The starting design was a 121-residue nanobody that lay across a helical face of its target, a tetratricopeptide repeat domain-containing protein from Nitrososphaerota. Every structure here, like every gain, loss or tie, was estimated by computation rather than measured.

Target sequence: MQDITHETKKLSNVSPEAINTLYDDGKLLLCMGKYEEALQCYDRILEISPSSKRAEGYKGLALFKLKRHAEASQCYERALS

Starting nanobody: QWQLVESGGGLVQAGGSLRLSCTASGRVSGIYVTGWYRQTAGNEREWVAFIDSSGDTIYADSVKGRFTISRDNAKNTVYLQMNSLKPEDTAVYYCARIIFYLGPDSLAAYWGQGTPVTVSS

The predicted pose of the binder on its target:
């Protein structure tokens, strides 16, 4: 159940439903004002799908709320590309 | 089709002021950010300022204290007030918007056409 299960899921088989769950969790955390935890959700999605403009946009939003301005702008730039 | 239309660019002497406008053609619902980028010839675009749908703002260090981003929701318009302009501010200024949909679809992200600003010494 530990790191091996997580690494296997990250490397081999991540279902569309698992990615949707991460987005749902991230959105809930944003609504609760738990921006660092939301950021972790989007970082997890970006490990699976590094070119995801959607995940970059939501990561940028979390960073914006955390006042991490330069990082947020970089994420937004990638989402805008 | 969603459009952003920039206006207000032009030629101004150093120390002067300009106000750029970015008007969106379509209705916006949900969470979004709107911002300004600028680009000089031969260089990558650099971000200038952003404002989100709740009114929170961020600025690049190079423009803090001189530029102010604001919005008028009734006019669907975001403004960039540029004061104490320097020749280094010479660039094409682009408006950009990211809309965060609440459903399963991806975000919408798009640019305006750009408005040139020249600051003469």
């Amino acid at each position: 159940m530990q790191d091996i299960t997580h690494e296997t899921k990250k490397l081999s088989n991540v279902s569309p439903e698992a990615i949707n769950t991460l987005y749902d969790d991230g959105k809930l955390l944003l609504c609760m004002g738990k921006y660092e935890e939301a950021l972790q959700c989007y970082d997890r999605i970006l490990e699976i799908s590094p070119s995801s403009k959607r995940a970059e946009g939501y990561k940028g939003l979390a960073l914006f709320k955390l006042k991490r301005h330069a990082e947020a702008s970089q994420c937004y730039e990638r989402a805008l590309s | 089709q969603w459009q952003l239309v920039e206006s207000g660019g032009g030629l101004v002497q150093a120390g002067g002021s300009l106000r750029l406008s970015c008007t969106a053609s379509g209705r916006v619902s949900g969470i979004y950010v709107t911002g300004w980028y600028r680009q000089t010839a031969g260089n990558e675009r650099e971000w200038v300022a952003f404002i989100d749908s709740s009114g929170d703002t961020i600025y690049a260090d190079s423009v803090k204290g001189r530029f102010t981003i604001s919005r008028d929701n009734a006019k669907n318009t975001v403004y960039l007030q540029m004061n104490s302009l320097k020749p280094e501010d010479t660039a094409v200024y682009y408006c950009a918007r990211i809309i965060f949909y609440l459903g399963p679809d991806s975000l919408a992200a798009y640019w305006g056409q750009g408005t040139p600003v020249t600051v003469s010494s």

With each chain numbered sequentially, CDR3 set F100 against target G57, Y58 and L61, while binder A96, I98, A109 and W111 gathered around target L80. CDR2 covered target F64, and its D52 and D56 formed salt bridges with target K65. The framework took part too, with Y37 against target E77 and L80 and W47 against target H69 and S73. Each step altered the parent, meaning the best design up to that point.

## Step 1: position 105

D to S at position 105 made no real difference in silico, and the parent was kept. This CDR3 aspartate had only grazed target R54, and the serine did the same, so there seemed to be little at stake in this pose.

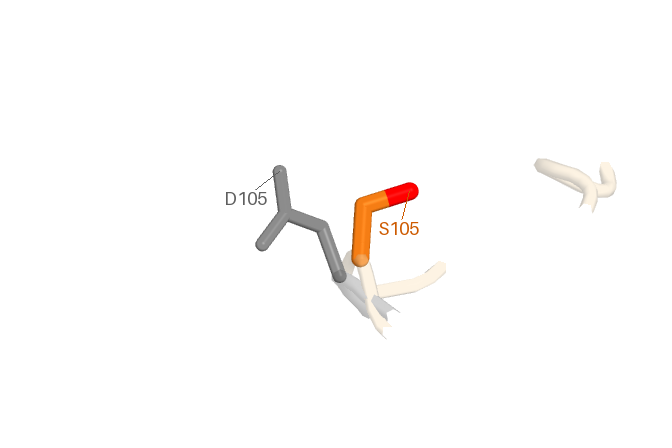
D to S at position 105, with the old side chain gray and the new one orange; target residues, blue in the close-ups, are too distant to appear here. Here and below, any dashes link polar atoms that lie close in one sampled model; the text counts only contacts that most of the models share.

## Step 2: position 56

D to S at position 56 was expected neither to help nor to hurt, and was not retained. Serine kept the aspartate's packing against target F64 but gave up the salt bridge to target K65. That bridge appeared dispensable, perhaps because binder D52 engaged the same lysine.

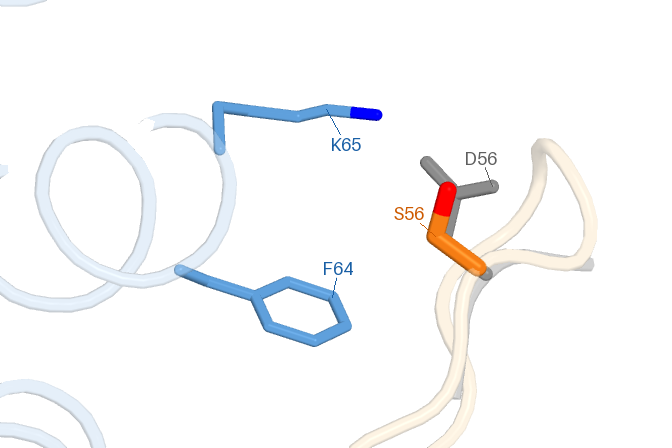
D to S at position 56, beside target F64 and K65.

## Step 3: position 100

With F to P at position 100, the design underperformed the parent in silico. The phenylalanine had rested on target G57, Y58 and L61, whereas the variant could not be placed reliably. A helical glycine leaves a hollow that a ring can cover, and proline probably left it uncovered while also constraining the CDR3 backbone.

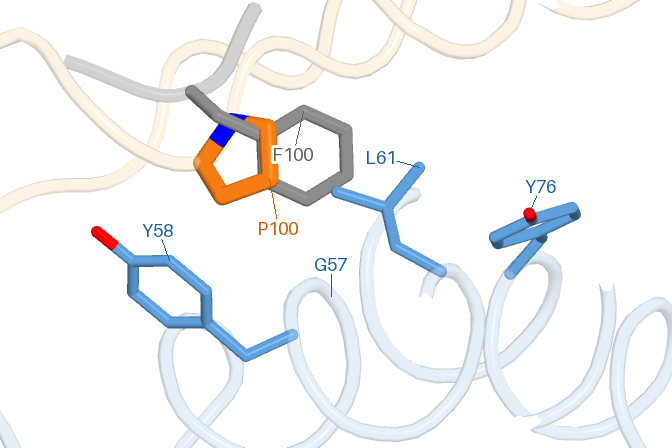
F to P at position 100, with target G57, Y58, L61 and Y76.

## Step 4: position 33

V to I at position 33 came out level with the parent in silico, so valine stayed. The larger CDR1 side chain still met target Y76 and reached target L61 and F64 as well, while binder P104 lost its backbone hydrogen bond to target R54. The extra packing brought no net advantage.

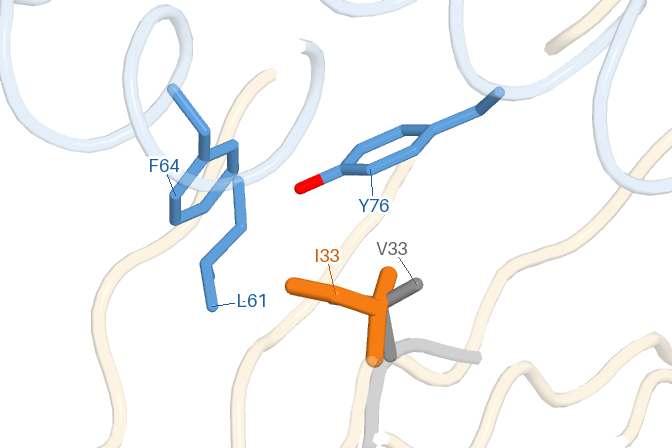
V to I at position 33, among target L61, F64 and Y76.

## Step 5: position 100

F to K at position 100 was expected to give a far weaker binder. As with proline, no trustworthy pose emerged, so the lysine's contacts could not be read. It presumably lost the ring's fit against target G57, Y58 and L61 and brought a charge to a largely nonpolar patch.

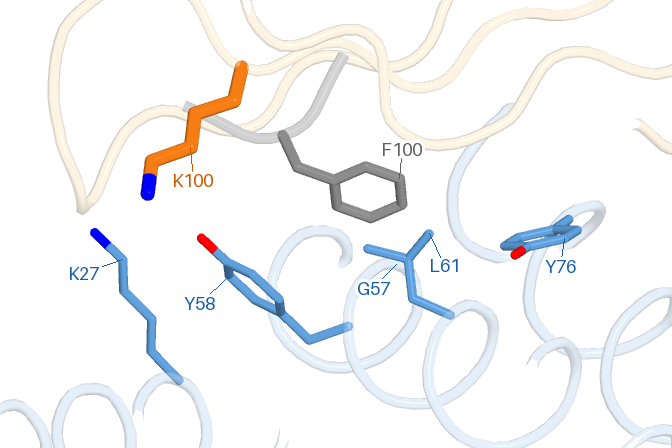
F to K at position 100, with target K27, G57, Y58, L61 and Y76.

## Step 6: position 58

I to G at position 58 outperformed the parent in silico and was carried forward. The CDR2 isoleucine had pressed against target F64 and H69, which glycine scarcely reached. Elsewhere, binder Y37 gained a hydrogen bond to the backbone of target S73, binder W47 met target A70, and a backbone hydrogen bond to target R54 passed from binder P104 to D105. Removing bulk may have let the neighbouring framework settle more snugly on the helix.

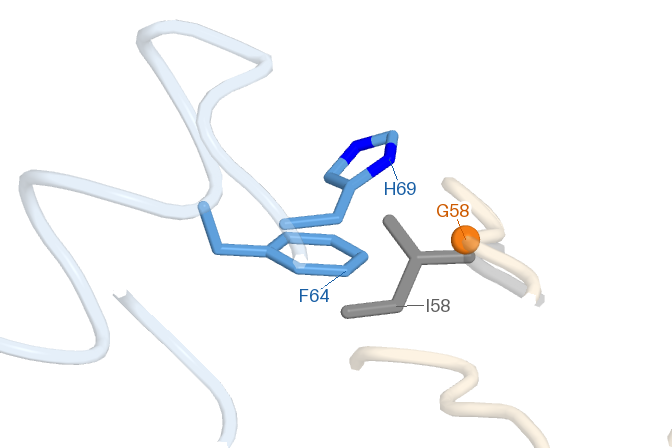
I to G at position 58, next to target F64 and H69.

## Step 7: position 33

V to I at position 33, now made alongside binder G58, was again neutral in silico and was set aside. Isoleucine added target F64 to the valine's contact with target Y76. The site seemed to accept either branched side chain without preferring the larger.

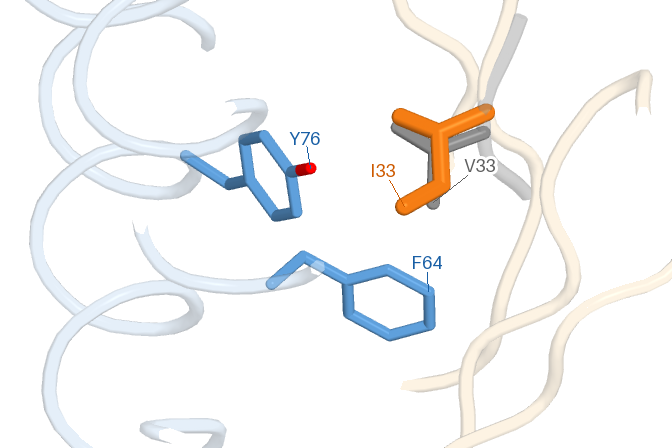
V to I at position 33, beside target F64 and Y76.

## Step 8: position 98

I to W at position 98 was expected to hurt badly. Tryptophan preserved the isoleucine's packing against target Y76 and L80 and even added a hydrogen bond to the backbone of that tyrosine. The contacts therefore did not explain the drop, although the indole may have been a poor shape for the space.

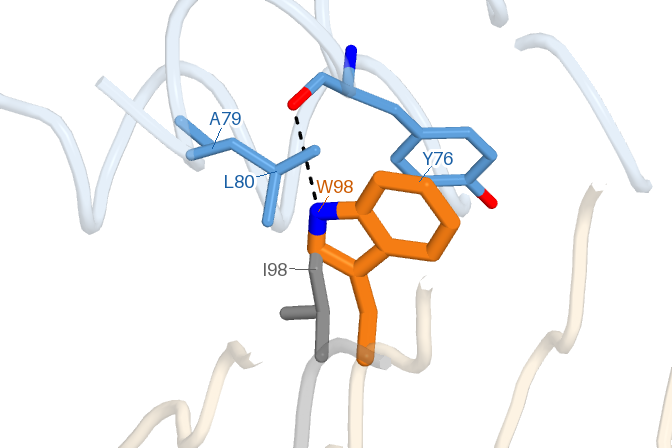
I to W at position 98, with target Y76, A79 and L80.

## Step 9: position 56

The variant with D to I at position 56 underperformed in silico. It traded the salt bridge to target K65 for packing against target F64. Serine had lost that bridge harmlessly in the earlier parent, so the likelier trouble was a greasy side chain at a charged, polar part of the surface.

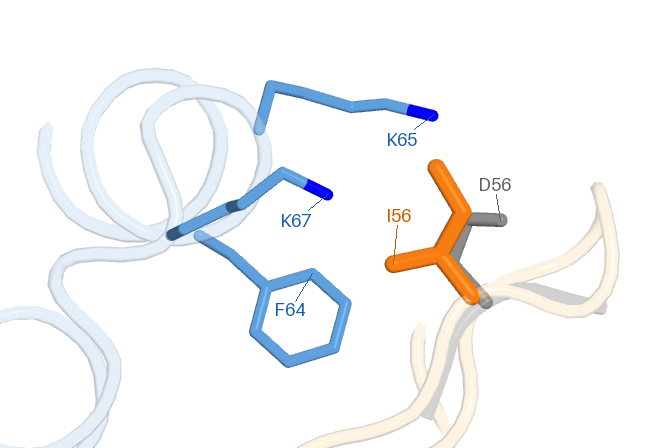
D to I at position 56, near target F64, K65 and K67.

## Step 10: position 56

D to M at position 56 was also expected to make a weaker binder. Methionine lay against target F64 and K65 but could not pair with the lysine's charge as aspartate had, and binder D105 lost its backbone hydrogen bond to target R54. Taken with serine and isoleucine, this suggested that polarity mattered more here than hydrophobic contact.

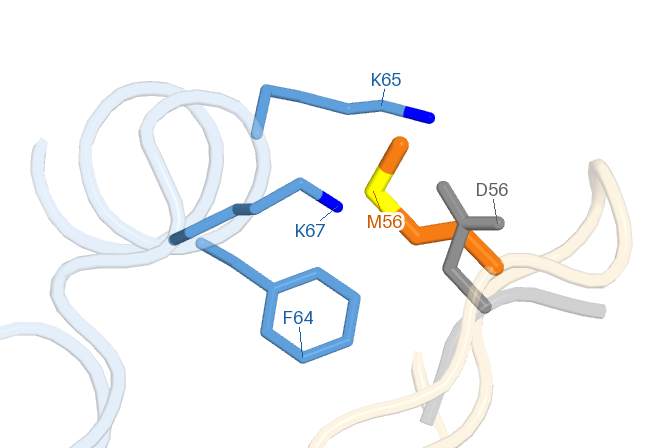
D to M at position 56, near target F64, K65 and K67.

## Step 11: position 104

P to S at position 104 was expected to help, and this variant became the parent. The proline had made no consistent contact, and serine only brushed target R54. Binder L102, however, now leaned on target Y58, while binder D56 lost its salt bridge to target K65. The benefit was probably indirect, since removing the proline ring frees the backbone and could have let CDR3 lie differently.

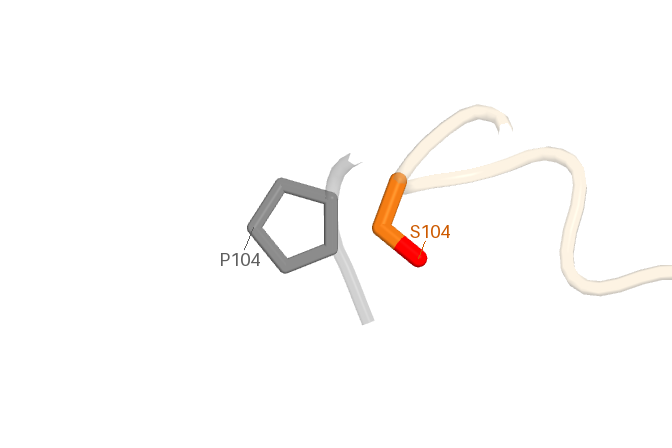
P to S at position 104, with no target residue near enough to draw.

## Step 12: position 98

Repeated with binder S104 in place, I to W at position 98 underperformed by a wide margin in silico. Tryptophan again kept the packing against target Y76 and L80 and bonded to the tyrosine's backbone. This time binder L107 came away from target G57 and Y58, and binder W111 lost its hydrogen bond to the backbone of target L80, although binder L102 reached target K27. The large ring seemed to displace its neighbours.

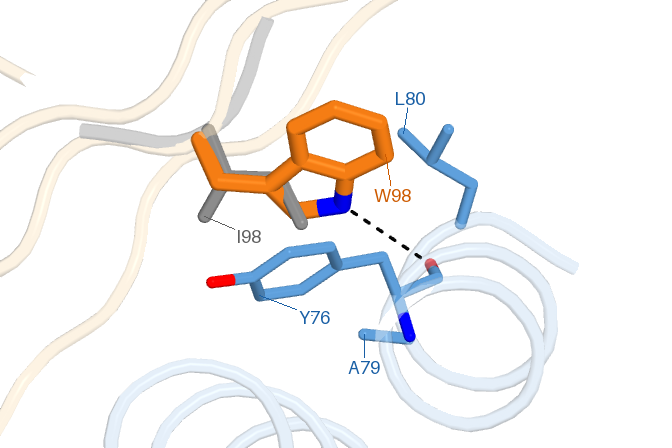
I to W at position 98, beside target Y76, A79 and L80.

## Step 13: position 107

A much weaker binder was expected from L to Y at position 107. Leucine had nestled against target R54, G57 and Y58, whereas tyrosine lay along target K53 and R54 and hydrogen-bonded to the backbone of target A79. Among other shifts, binder D105 left target Y23 and binder S106 lost its backbone hydrogen bond to target Y58. New polar contacts apparently could not make up for the leucine's fit.

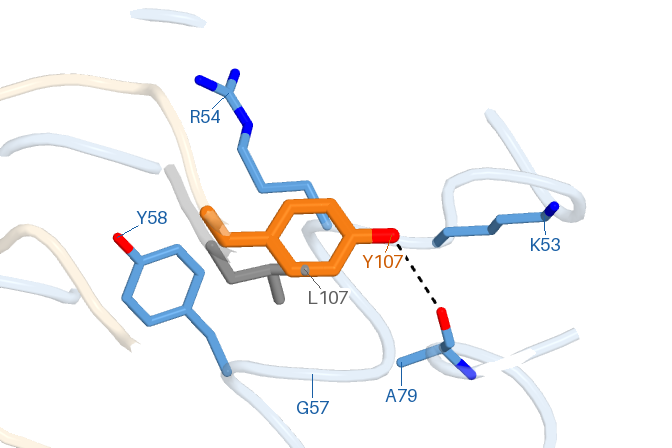
L to Y at position 107, with target K53, R54, G57, Y58 and A79.

## Step 14: position 98

I to M at position 98 was expected to hurt severely. Methionine held on to target Y76 but lost target L80, and binder L107 again withdrew from target G57 and Y58. Since a flexible chain and a large ring both fared poorly, the site probably depended on the compact, branched shape of isoleucine.

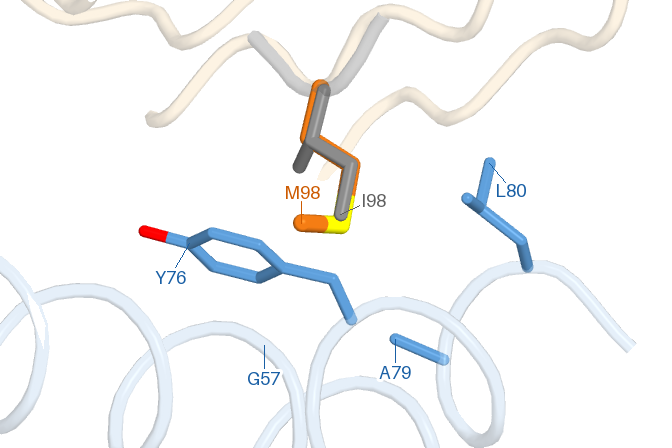
I to M at position 98, with target G57, Y76, A79 and L80.

## Step 15: position 96

A to G at position 96 underperformed the parent in silico. The alanine methyl had sat against target L80, and glycine hardly reached it. Even that small group seemed to count in the pocket around the leucine, and glycine may also have loosened the base of CDR3.

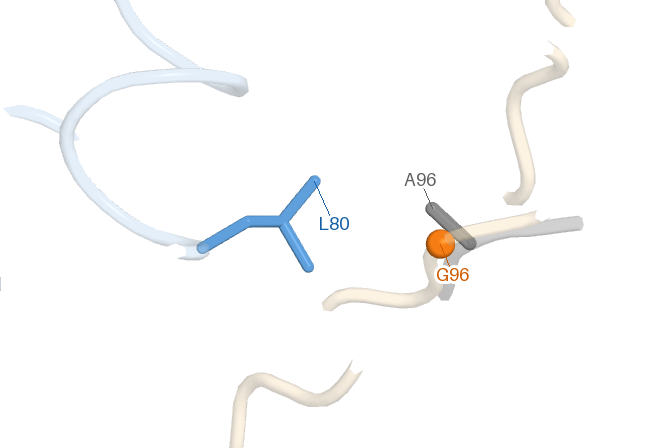
A to G at position 96, beside target L80.

## Step 16: position 106

With S to P at position 106, the design was expected to be a weaker binder. The serine's backbone had hydrogen-bonded to target Y58, while proline made no lasting contact. Binder L102 also left target Y58, and binder D105 left target Y23. Proline lacks an amide hydrogen and restricts the backbone, either of which could have upset this stretch of the loop.

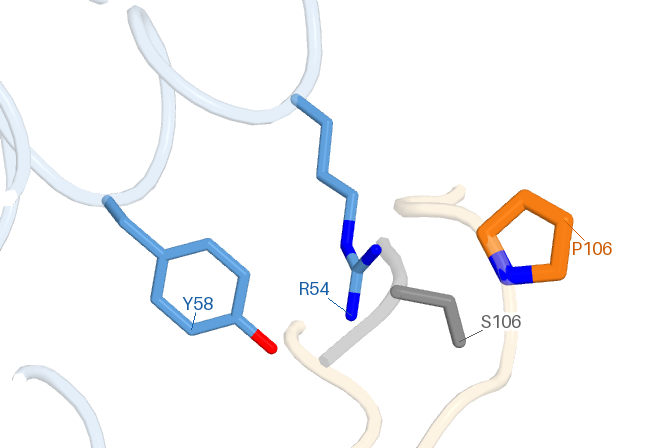
S to P at position 106, near target R54 and Y58.

## Step 17: position 50

F to M at position 50 roughly matched the parent in silico and was not kept. Methionine retained the ring's contacts with target F64 and Y76 but not with target S73, and binder D56 gained packing against target F64. Hydrophobic bulk appeared sufficient here, even without an aromatic ring.

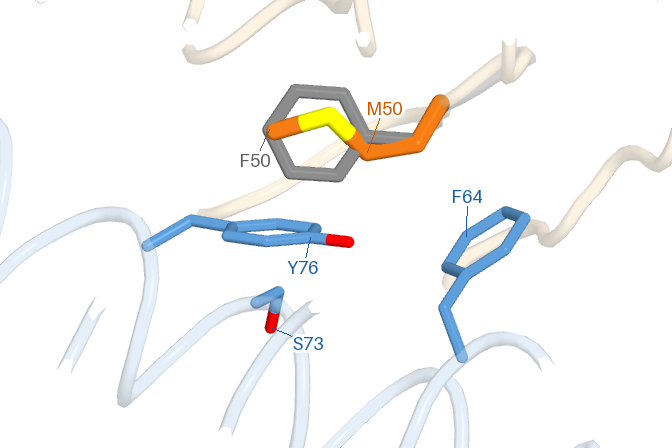
F to M at position 50, with target F64, S73 and Y76.

## Step 18: position 102

L to R at position 102 underperformed heavily in silico. Leucine had rested on target Y58, whereas arginine merely skimmed target K27, and binder Y101 and S106 both lost their backbone hydrogen bonds to target Y58. The leucine probably helped hold the loop around that tyrosine, and a positive charge near the lysine may have added to the cost.

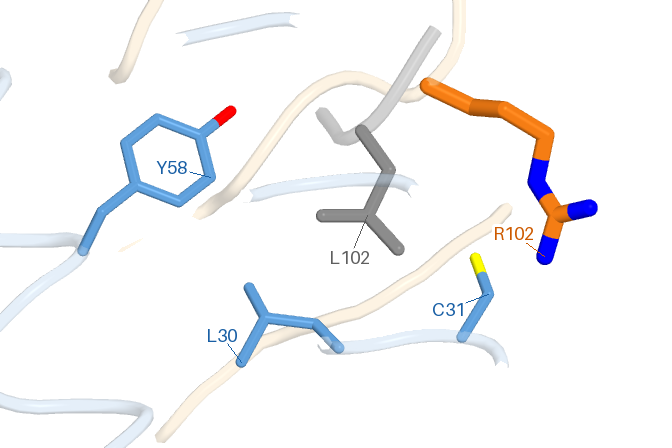
L to R at position 102, with target L30, C31 and Y58.

## Step 19: position 105

D to S at position 105, now in a parent carrying G58 and S104, was expected to give a stronger binder and was kept. Here the aspartate had formed a salt bridge with target K27 but had also sat close to the like charge of target D24. Serine shed both while keeping the packing against target Y23 and the backbone hydrogen bond to target R54. Binder G103 gained a backbone hydrogen bond to target K27, and binder D56 packed against target F64 and K67.

Relief of repulsion was a plausible cause. It would also explain why the same substitution was neutral in step 1, when this residue was hardly engaged with the target.

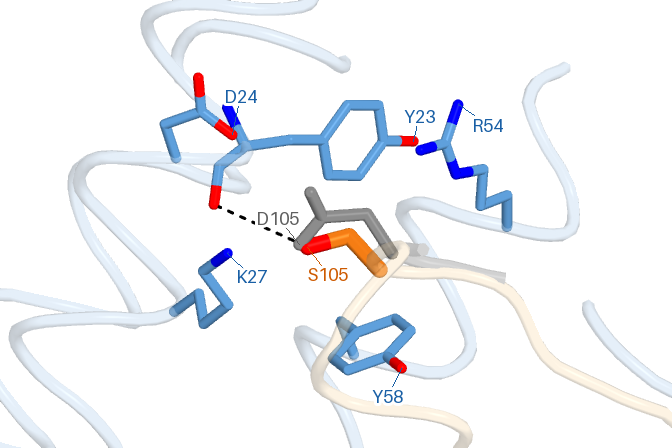
D to S at position 105, with target Y23, D24, K27, R54 and Y58.

## The resulting design

The best design of the series combined I to G at position 58, P to S at position 104 and D to S at position 105, and it far outperformed the start in silico.

Final sequence: QWQLVESGGGLVQAGGSLRLSCTASGRVSGIYVTGWYRQTAGNEREWVAFIDSSGDTGYADSVKGRFTISRDNAKNTVYLQMNSLKPEDTAVYYCARIIFYLGSSSLAAYWGQGTPVTVSS

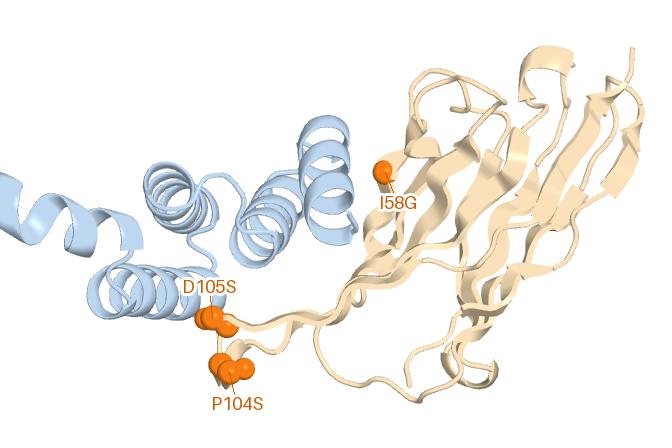
The whole final complex, with the target pale blue, the binder pale orange and the side chains that differ from the start as orange spheres.

## What the target wanted

The predictions favored a closely fitted hydrophobic core, with binder F100 and L107 over target G57 and Y58, binder L102 against the same tyrosine, and binder I98 and A96 against target L80. They disfavored proline or lysine at binder position 100, tryptophan or methionine at 98, tyrosine at 107, arginine at 102 and glycine at 96. Position 33 tolerated isoleucine and position 50 methionine. Framework Y37, W47 and W111 also lined the confidently modelled final interface, but were never varied.

Around that core, the predictions favored small or polar binder residues: glycine at 58, aspartate or serine over a hydrophobic side chain at 56, serine over proline at 104 and 106, and an uncharged serine at 105 once the loop lay near target D24.